# Side-chain requirements of a minibinder against a bacterial PD-(D/E)XK nuclease superfamily protein

A protein surface that mixes aromatic and charged side chains poses a double problem: a binder must cover nonpolar groups while compensating any charges it shields from water. The target here, a bacterial protein of the PD-(D/E)XK nuclease superfamily, presented such a surface.

Target sequence: MILRERDIEIDFTDAIDGMVFDQMDRNRPNYHSIGEMHRVDFIVEFENAILFVEIKDPGNPRATERGLMKFYNELENGTLSSTFASKFIDSFFYRWAEDRLSKTVYYINLVTLDSEFLPYLSDEISKKLSPSGKNAPRWCRHPVQNCQVFNLETWNENFPQWPARRIEGELDEEEV

Starting binder sequence: MERLSVEEAFRRATESQRRLAERYAEDGGLSVEAPDGSILVVPVTPDTPRYQRRMIRRLLRRYRRRR

Predicted complex (target, then binder):
Amino acid sequence: MILRERDIEIDFTDAIDGMVFDQMDRNRPNYHSIGEMHRVDFIVEFENAILFVEIKDPGNPRATERGLMKFYNELENGTLSSTFASKFIDSFFYRWAEDRLSKTVYYINLVTLDSEFLPYLSDEISKKLSPSGKNAPRWCRHPVQNCQVFNLETWNENFPQWPARRIEGELDEEEV
Amino acid sequence: MERLSVEEAFRRATESQRRLAERYAEDGGLSVEAPDGSILVVPVTPDTPRYQRRMIRRLLRRYRRRR
């Protein structure tokens, strides 16, 4: 199953179901109907797992220096990891309300950052989604089994069964 | 191409990320060790844009103060 976010495409070859969850067209059958909720880009179901997938592309060839600086500011001040956490939490709640959380849940994030930033961002997001003494002292369950951040290179290295690529021809379309 | 279960793929990915962090610490870039023992290393090159260098330095200082 092939899913696309802007000019990035991922082939989830062994998925039994998958959807673009951040559908903004009210006329599509996959429209979420709740405008207040944050949303991950994809939800992908496997035989024994559910993947929530978020894509951020600050490394896009069309990115401006101003946009890139804003992205790094948000990475440094904790806003970026909070955004990833909110997208997961709201998407998780929506799936729970649908009664479609009967499998182990994973959160995969594809972020076109240099590889040295990936462990840092992964840890920051994971802390916001895990029970701990001070962050979520009343939580008795882990909503996500594992949360990781990859760029295109590390994604394809770790998940060769789900190849990810940039689609060059799609960059000439109006992005807005 | 190797076909892995989601669980096994994530187990491998977790160990790979840990090794990546350790490798950057060994390569002699800008490094920081957090109080919890984790290490972040950021190589700085002549081609790194000035605003990105500033952000990297801020991230390194924040990483040092984590707990």
């Amino acid at each position: 199953m092939i899913l696309r976010e802007r000019d990035i495409e991922i082939d989830f070859t062994d998925a039994i179901d998958g959807m673009v969850f951040d559908q903004m067209d009210r006329n599509r059958p996959n429209y979420h109907s709740i405008g207040e909720m944050h949303r991950v880009d994809f939800i992908v179901e496997f035989e024994n797992a559910i993947l929530f997938v978020e894509i951020k592309d600050p490394g896009n060839p069309r990115a401006t220096e101003r946009g890139l600086m804003k992205f790094y500011n948000e990475l440094e001040n904790g806003t970026l990891s909070s955004t990833f956490a909110s997208k997961f939490i709201d998407s998780f709640f929506y799936r729970w309300a649908e009664d479609r959380l009967s499998k182990t849940v994973y959160y995969i994030n594809l972020v076109t950052l240099d590889s040295e930033f990936l462990p840092y961002l992964s840890d920051e997001i994971s802390k916001k989604l895990s029970p701990s003494g001070k962050n979520a002292p009343r939580w008795c369950r882990h909503p996500v089994q594992n949360c990781q951040v990859f760029n295109l290179e590390t994604w394809n290295e770790n998940f060769p069964q789900w190849p990810a690529r940039r689609i060059e021809g799609e960059l000439d379309e109006e992005e807005v | 191409m190797e076909r892995l279960s989601v669980e096994e793929a994530f187990r491998r990915a977790t160990e790979s990320q840990r090794r990546l962090a350790e490798r950057y610490a060994e390569d002699g870039g800008l490094s920081v060790e957090a109080p919890d023992g984790s290490i972040l290393v950021v190589p700085v090159t002549p081609d790194t844009p000035r605003y990105q260098r500033r952000m990297i330095r801020r991230l390194l200082r924040r990483y040092r103060r984590r707990r």

All structures and changes in binding were computed, and none was measured. The 67-residue starting design had two helices and two strands, and could not be placed reliably on the target. Mutated positions always refer to the binder.

## 1. Positions 52 and 55

Under Q to T at position 52 and M to R at position 55, the predicted interface became neither stronger nor weaker. Both mutations lay in helix 2, and with no reliable pose before or after, no contacts could be assigned. Neither was kept.

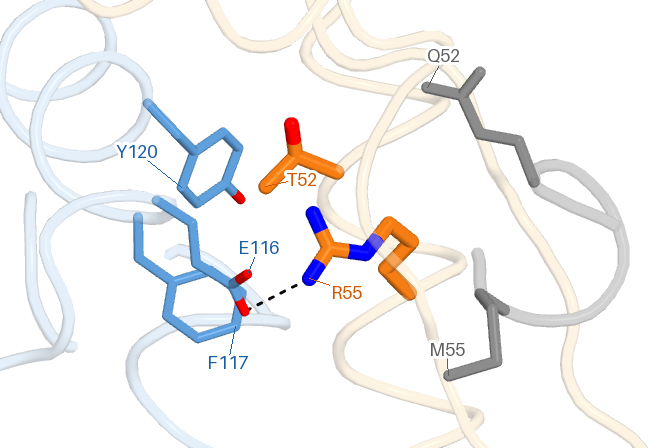
Q to T at position 52 and M to R at position 55 (old side chains gray, overlaid on the new pose; new ones orange), with target E116, F117 and Y120 (blue). Here and below, any dashes link polar atoms that lie close in one sampled model; only those that persist from model to model count as bonds in the text.

## 2. Positions 10 and 20

Against the best design so far, F to L at position 10 with L to V at position 20 was predicted to give a poorer binder. Both shrank nonpolar side chains in helix 1, but the uncertain pose offered no explanation. The pair was dropped.

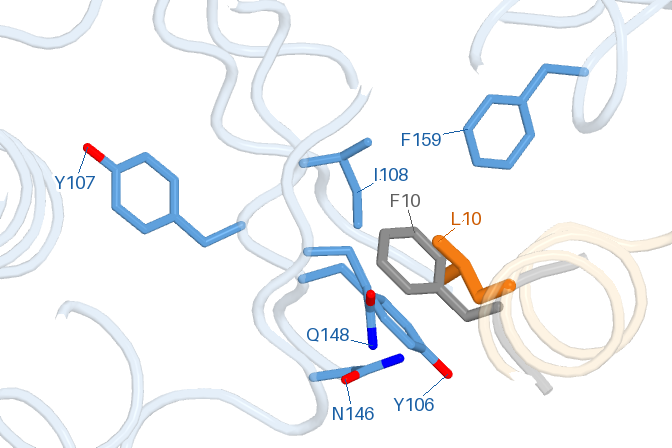
F to L at position 10, with target Y106, I108 and F159.

## 3. Position 16

Swapping S to R at position 16 left an about equally good binder in the prediction. A long, cationic side chain in helix 1 did not settle the pose, and the starting design stood.

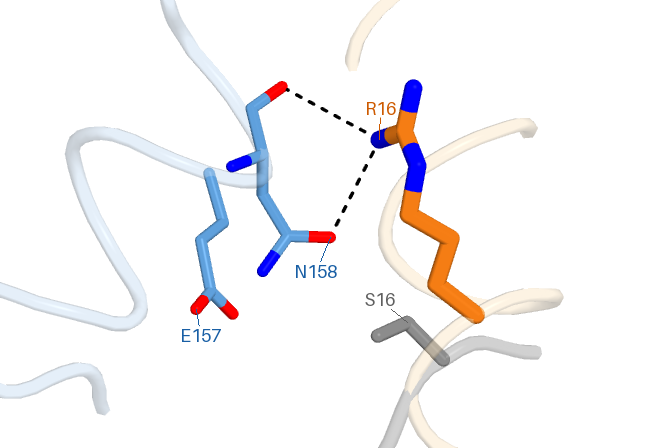
S to R at position 16, with target E157 and N158.

## 4. Positions 3 and 10

It seemed that R to K at position 3 and F to Q at position 10 left predicted affinity lower. The loop mutation preserved charge, so losing the aromatic ring in helix 1 was the likelier cause, though no dependable contacts supported this. Both were discarded.

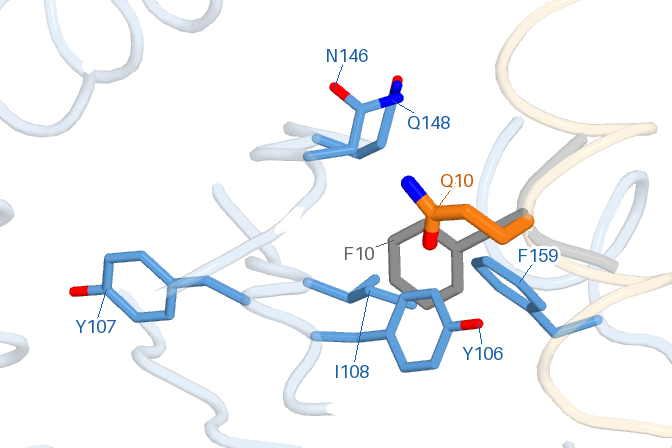
F to Q at position 10, with target Y106, N146, Q148 and F159.

## 5. Position 55

Here M to A at position 55 kept computed binding roughly steady and was not retained. With the binder still unplaced, trimming this helix 2 side chain revealed little about its role.

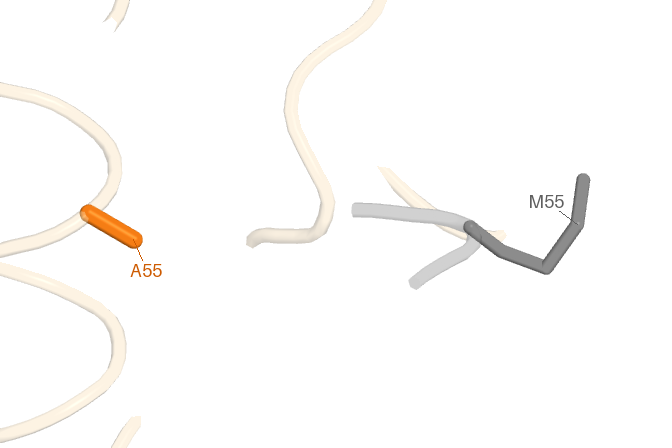
M to A at position 55, overlaid, with no target residue near enough to draw.

## 6. Positions 6 and 66

Under V to E at position 6 and R to Y at position 66, the modelled interface became weaker. The mutations added an acid to helix 1 and removed a positive charge from the C-terminal loop. No trustworthy pose distinguished their effects, and neither was kept.

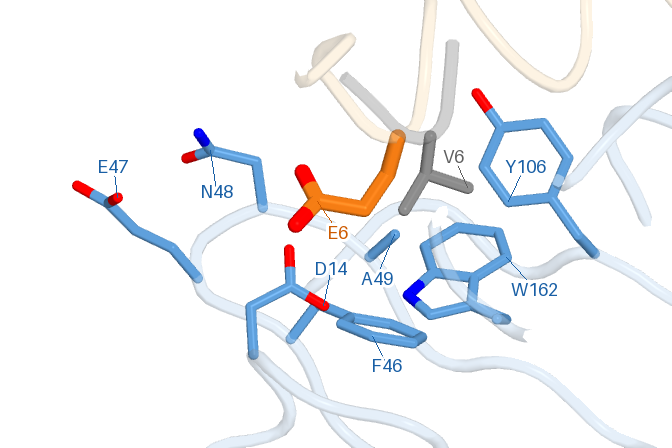
V to E at position 6, with target F46, A49, Y106 and W162.

## 7. Positions 51 and 52

Against the best design so far, Y to W at position 51 with Q to K at position 52 was predicted to give a far better binder. A defined pose emerged, in which K52 of binder helix 2 lay against target F117 and formed salt bridges with target D114 and E116. Binder W51 only grazed target Y72. Charge pairing plausibly anchored the helix, although neither mutation was tested alone. Both were carried forward.

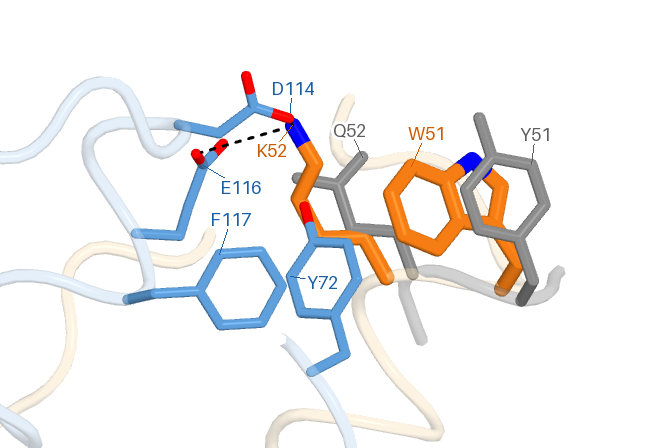
Y to W at position 51 and Q to K at position 52, overlaid, with target Y72, D114, E116 and F117.

## 8. Positions 6 and 40

Swapping V to Y at position 6 and L to V at position 40 left a far weaker predicted binder. Binder V6 had nestled among target F46, A49, Y106 and W162, while L40, in binder strand 2, had covered target P119 and Y120. Tyrosine may have crowded the first patch, or valine fallen short of the second. The variant lost its defined pose and was dropped.

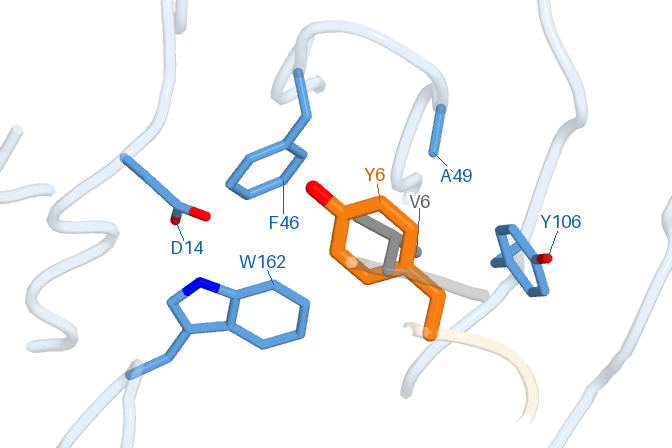
V to Y at position 6, with target F46, A49, Y106 and W162.

## 9. Position 56

It appeared that I to L at position 56 left predicted affinity higher. Both isomers rested on target E116 and F117, while binder R67 gained a salt bridge with target E124. Leucine, lacking a β-branch, may have suited helix 2 better or fitted the same surface more comfortably. It was retained.

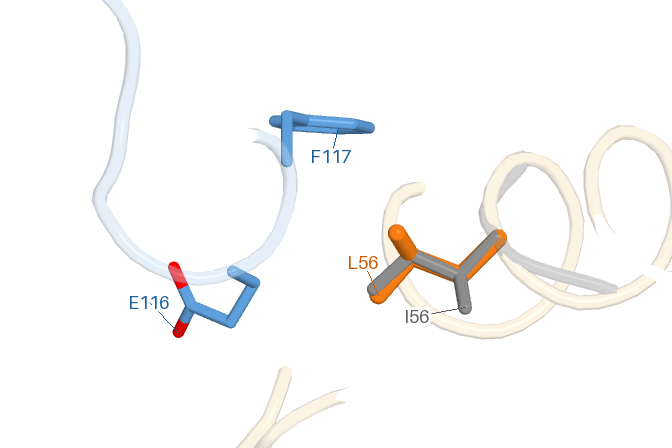
I to L at position 56, with target E116 and F117.

## 10. Positions 16 and 32

Here S to R at position 16 and V to A at position 32 raised computed binding. Binder S16 had scarcely reached target N158, whereas R16 formed a salt bridge with target E157. Position 32, in strand 1, made no persistent target contact in either form. The same arginine had been neutral in variant 3, so it may have needed an already seated binder, or alanine may have contributed indirectly. Both were carried forward.

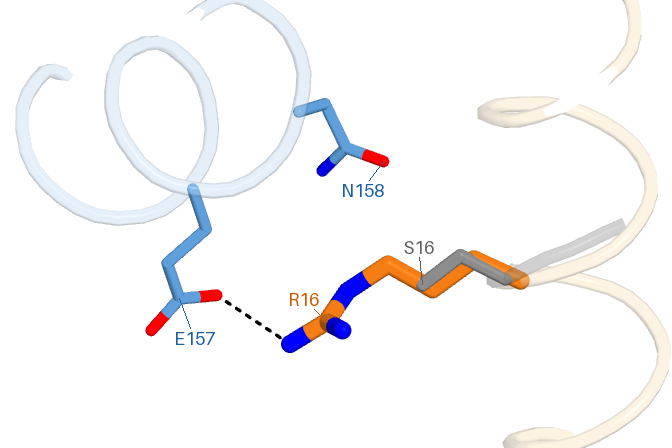
S to R at position 16, with target E157 and N158.

## 11. Positions 43 and 59

Under P to F at position 43 and L to V at position 59, the predicted interface stayed about as strong. Binder loop residue 43 loosened its contact with target E116, and V59 in helix 2 kept target E76 and Y120 but lost L75 and F117. New contacts, including a hydrogen bond from binder R58 to target N73, may have compensated. Neither mutation was adopted.

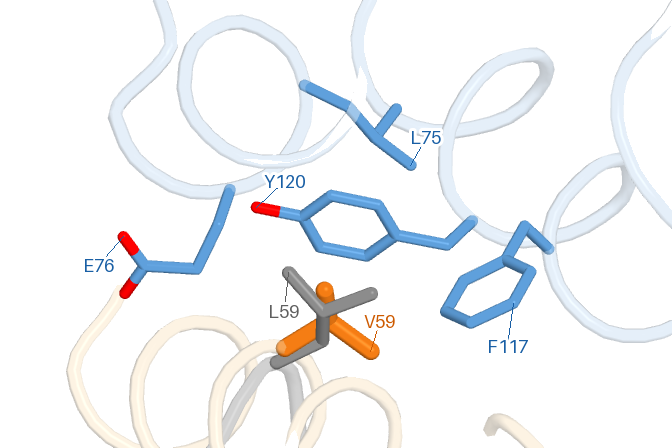
L to V at position 59, with target L75, E76, F117 and Y120.

## 12. Positions 52 and 55

Against the best design so far, K to Y at position 52 with M to L at position 55 was predicted to give a far poorer binder. No reliable pose remained. Tyrosine could not replace the lysine's salt bridges to target D114 and E116, a likely cause, although binder M55 had also lain against target Y72 and F117. Both mutations were discarded.

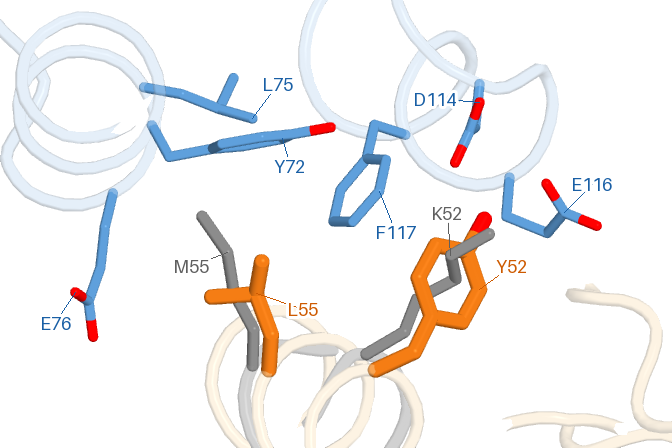
K to Y at position 52 and M to L at position 55, with target Y72, D114, E116 and F117.

## 13. Positions 36 and 56

Swapping D to W at position 36 and L to T at position 56 left a much weaker binder in the model. Binder loop residue 36 traded its salt bridge with target K127 for packing and a hydrogen bond with target D123. Binder T56 kept target F117 but lost E116. Either the missing ion pair or the smaller, more polar helix residue could have been responsible, and neither mutation was kept.

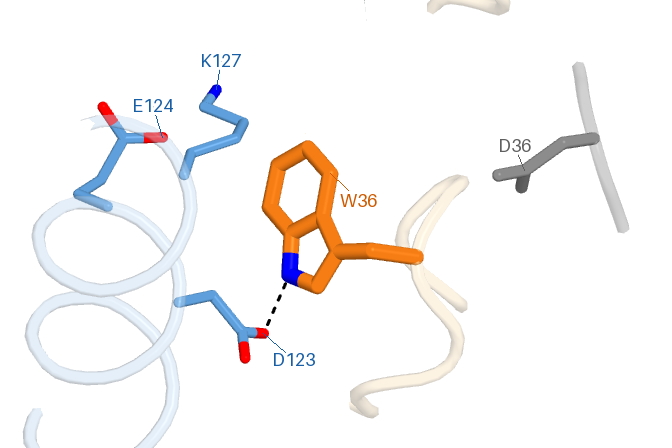
D to W at position 36, overlaid, with target D123, E124 and K127.

## 14. Position 6

It seemed that V to S at position 6 left predicted affinity about where it was. Serine still touched target F46 and W162 but not A49 or Y106, while binder A9 and F10 gained contact with target W162. Neighbours apparently made up for the smaller side chain. Valine stayed.

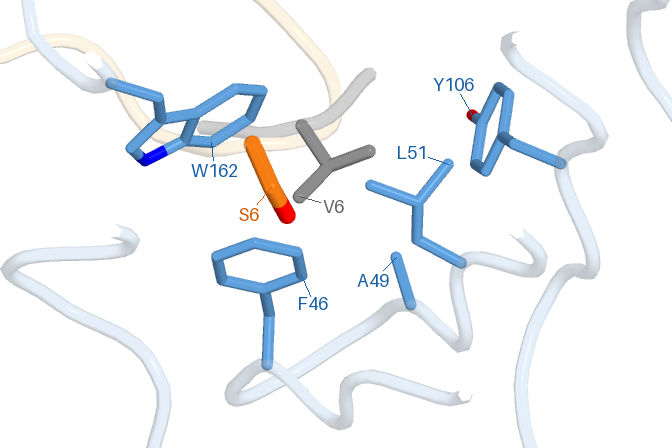
V to S at position 6, with target F46, A49, Y106 and W162.

## 15. Position 13

Here A to G at position 13 lowered computed binding. Alanine had sat against target N158 and F159, whereas glycine merely brushed N158. Removing the methyl group probably cost both packing and helix 1 stability, despite a new hydrogen bond from binder R16 to the backbone of target E157. Alanine was kept.

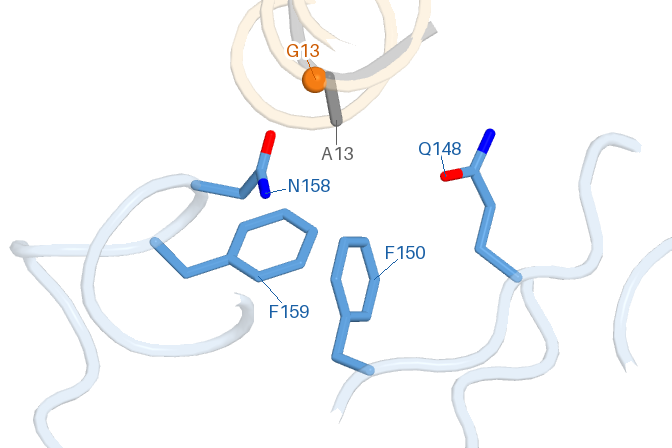
A to G at position 13, with target N158 and F159.

## 16. Positions 3 and 63

Under R to A at position 3 and Y to R at position 63, the modelled interface became far weaker. Binder residue 3 lost contact with target D14. In helix 2, R63 formed a salt bridge with target D123, where tyrosine had rested, but approached the like charge of target K127. Binder R62 and R66 lost their salt bridges to target E124 and D123, suggesting that the extra cation disturbed an existing network. The pair was dropped.

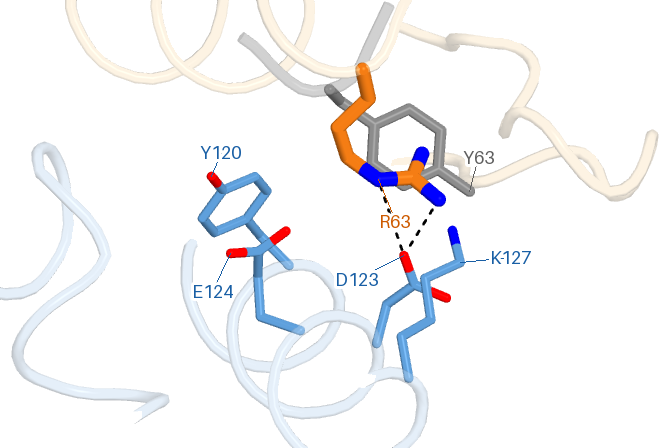
Y to R at position 63, with target Y120, D123, E124 and K127.

## 17. Positions 52 and 62

Against the best design so far, K to R at position 52 with R to W at position 62 was predicted to give a far poorer binder. The pose became uncertain. R62, in binder helix 2, had touched target N77, hydrogen-bonded to target Y120 and paired with target E124, a combination tryptophan could not reproduce. Arginine at position 52 preserved charge but altered shape, so it may also have contributed. Neither was retained.

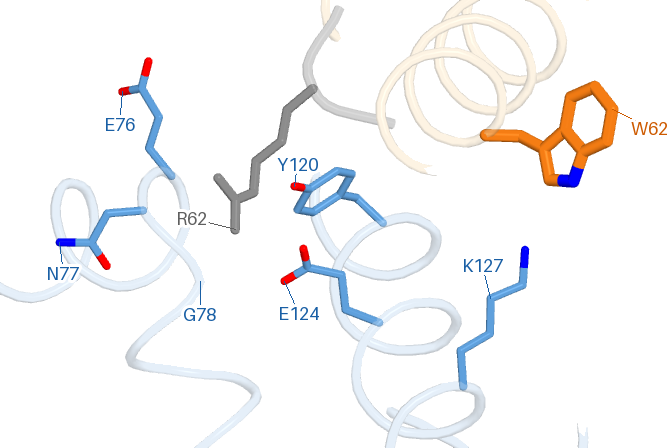
R to W at position 62, overlaid on the earlier pose, with target N77, Y120 and E124.

## The resulting design and what the target favored

Variant 10 was the best overall, with a confidently modelled interface and far better predicted binding than the start. It carried S to R at position 16, V to A at 32, Y to W at 51, Q to K at 52 and I to L at 56.

Final binder sequence: MERLSVEEAFRRATERQRRLAERYAEDGGLSAEAPDGSILVVPVTPDTPRWKRRMLRRLLRRYRRRR

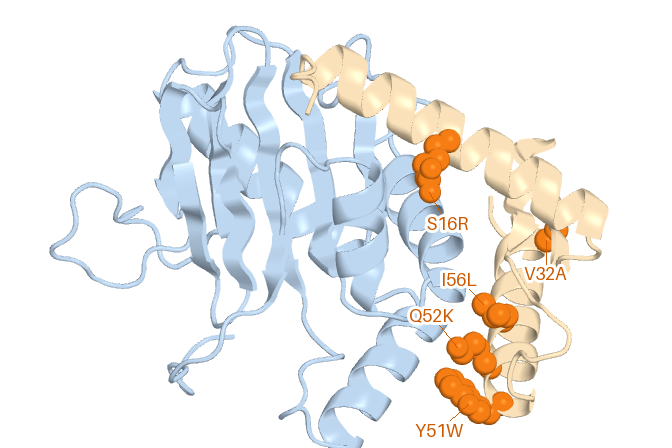
The final complex, with the target pale blue, the binder pale orange and side chains differing from the start as orange spheres.

The predictions favored two nonpolar patches bordered by complementary charges. In binder helix 1, they favored a small residue at position 6, phenylalanine at 10 and alanine at 13, together covering target F46, Y106, F159 and W162. In helix 2, binder W51, M55, L56 and L59 gathered around target F117, with leucine preferred to isoleucine at 56. Binder L40 extended this surface over target P119 and Y120.

Around these patches, the favored design paired binder K52 with target D114 and E116, binder R16 with target E157, binder R62 with target E124, and binder D36 with target K127. The predictions argued against glycine at position 13. Less certainly, because these mutations came in pairs, they also disfavored a bulky or acidic residue at 6, loss of the ring at 10, aromatic replacements for the charges at 36, 52 and 62, and an added cation at 63.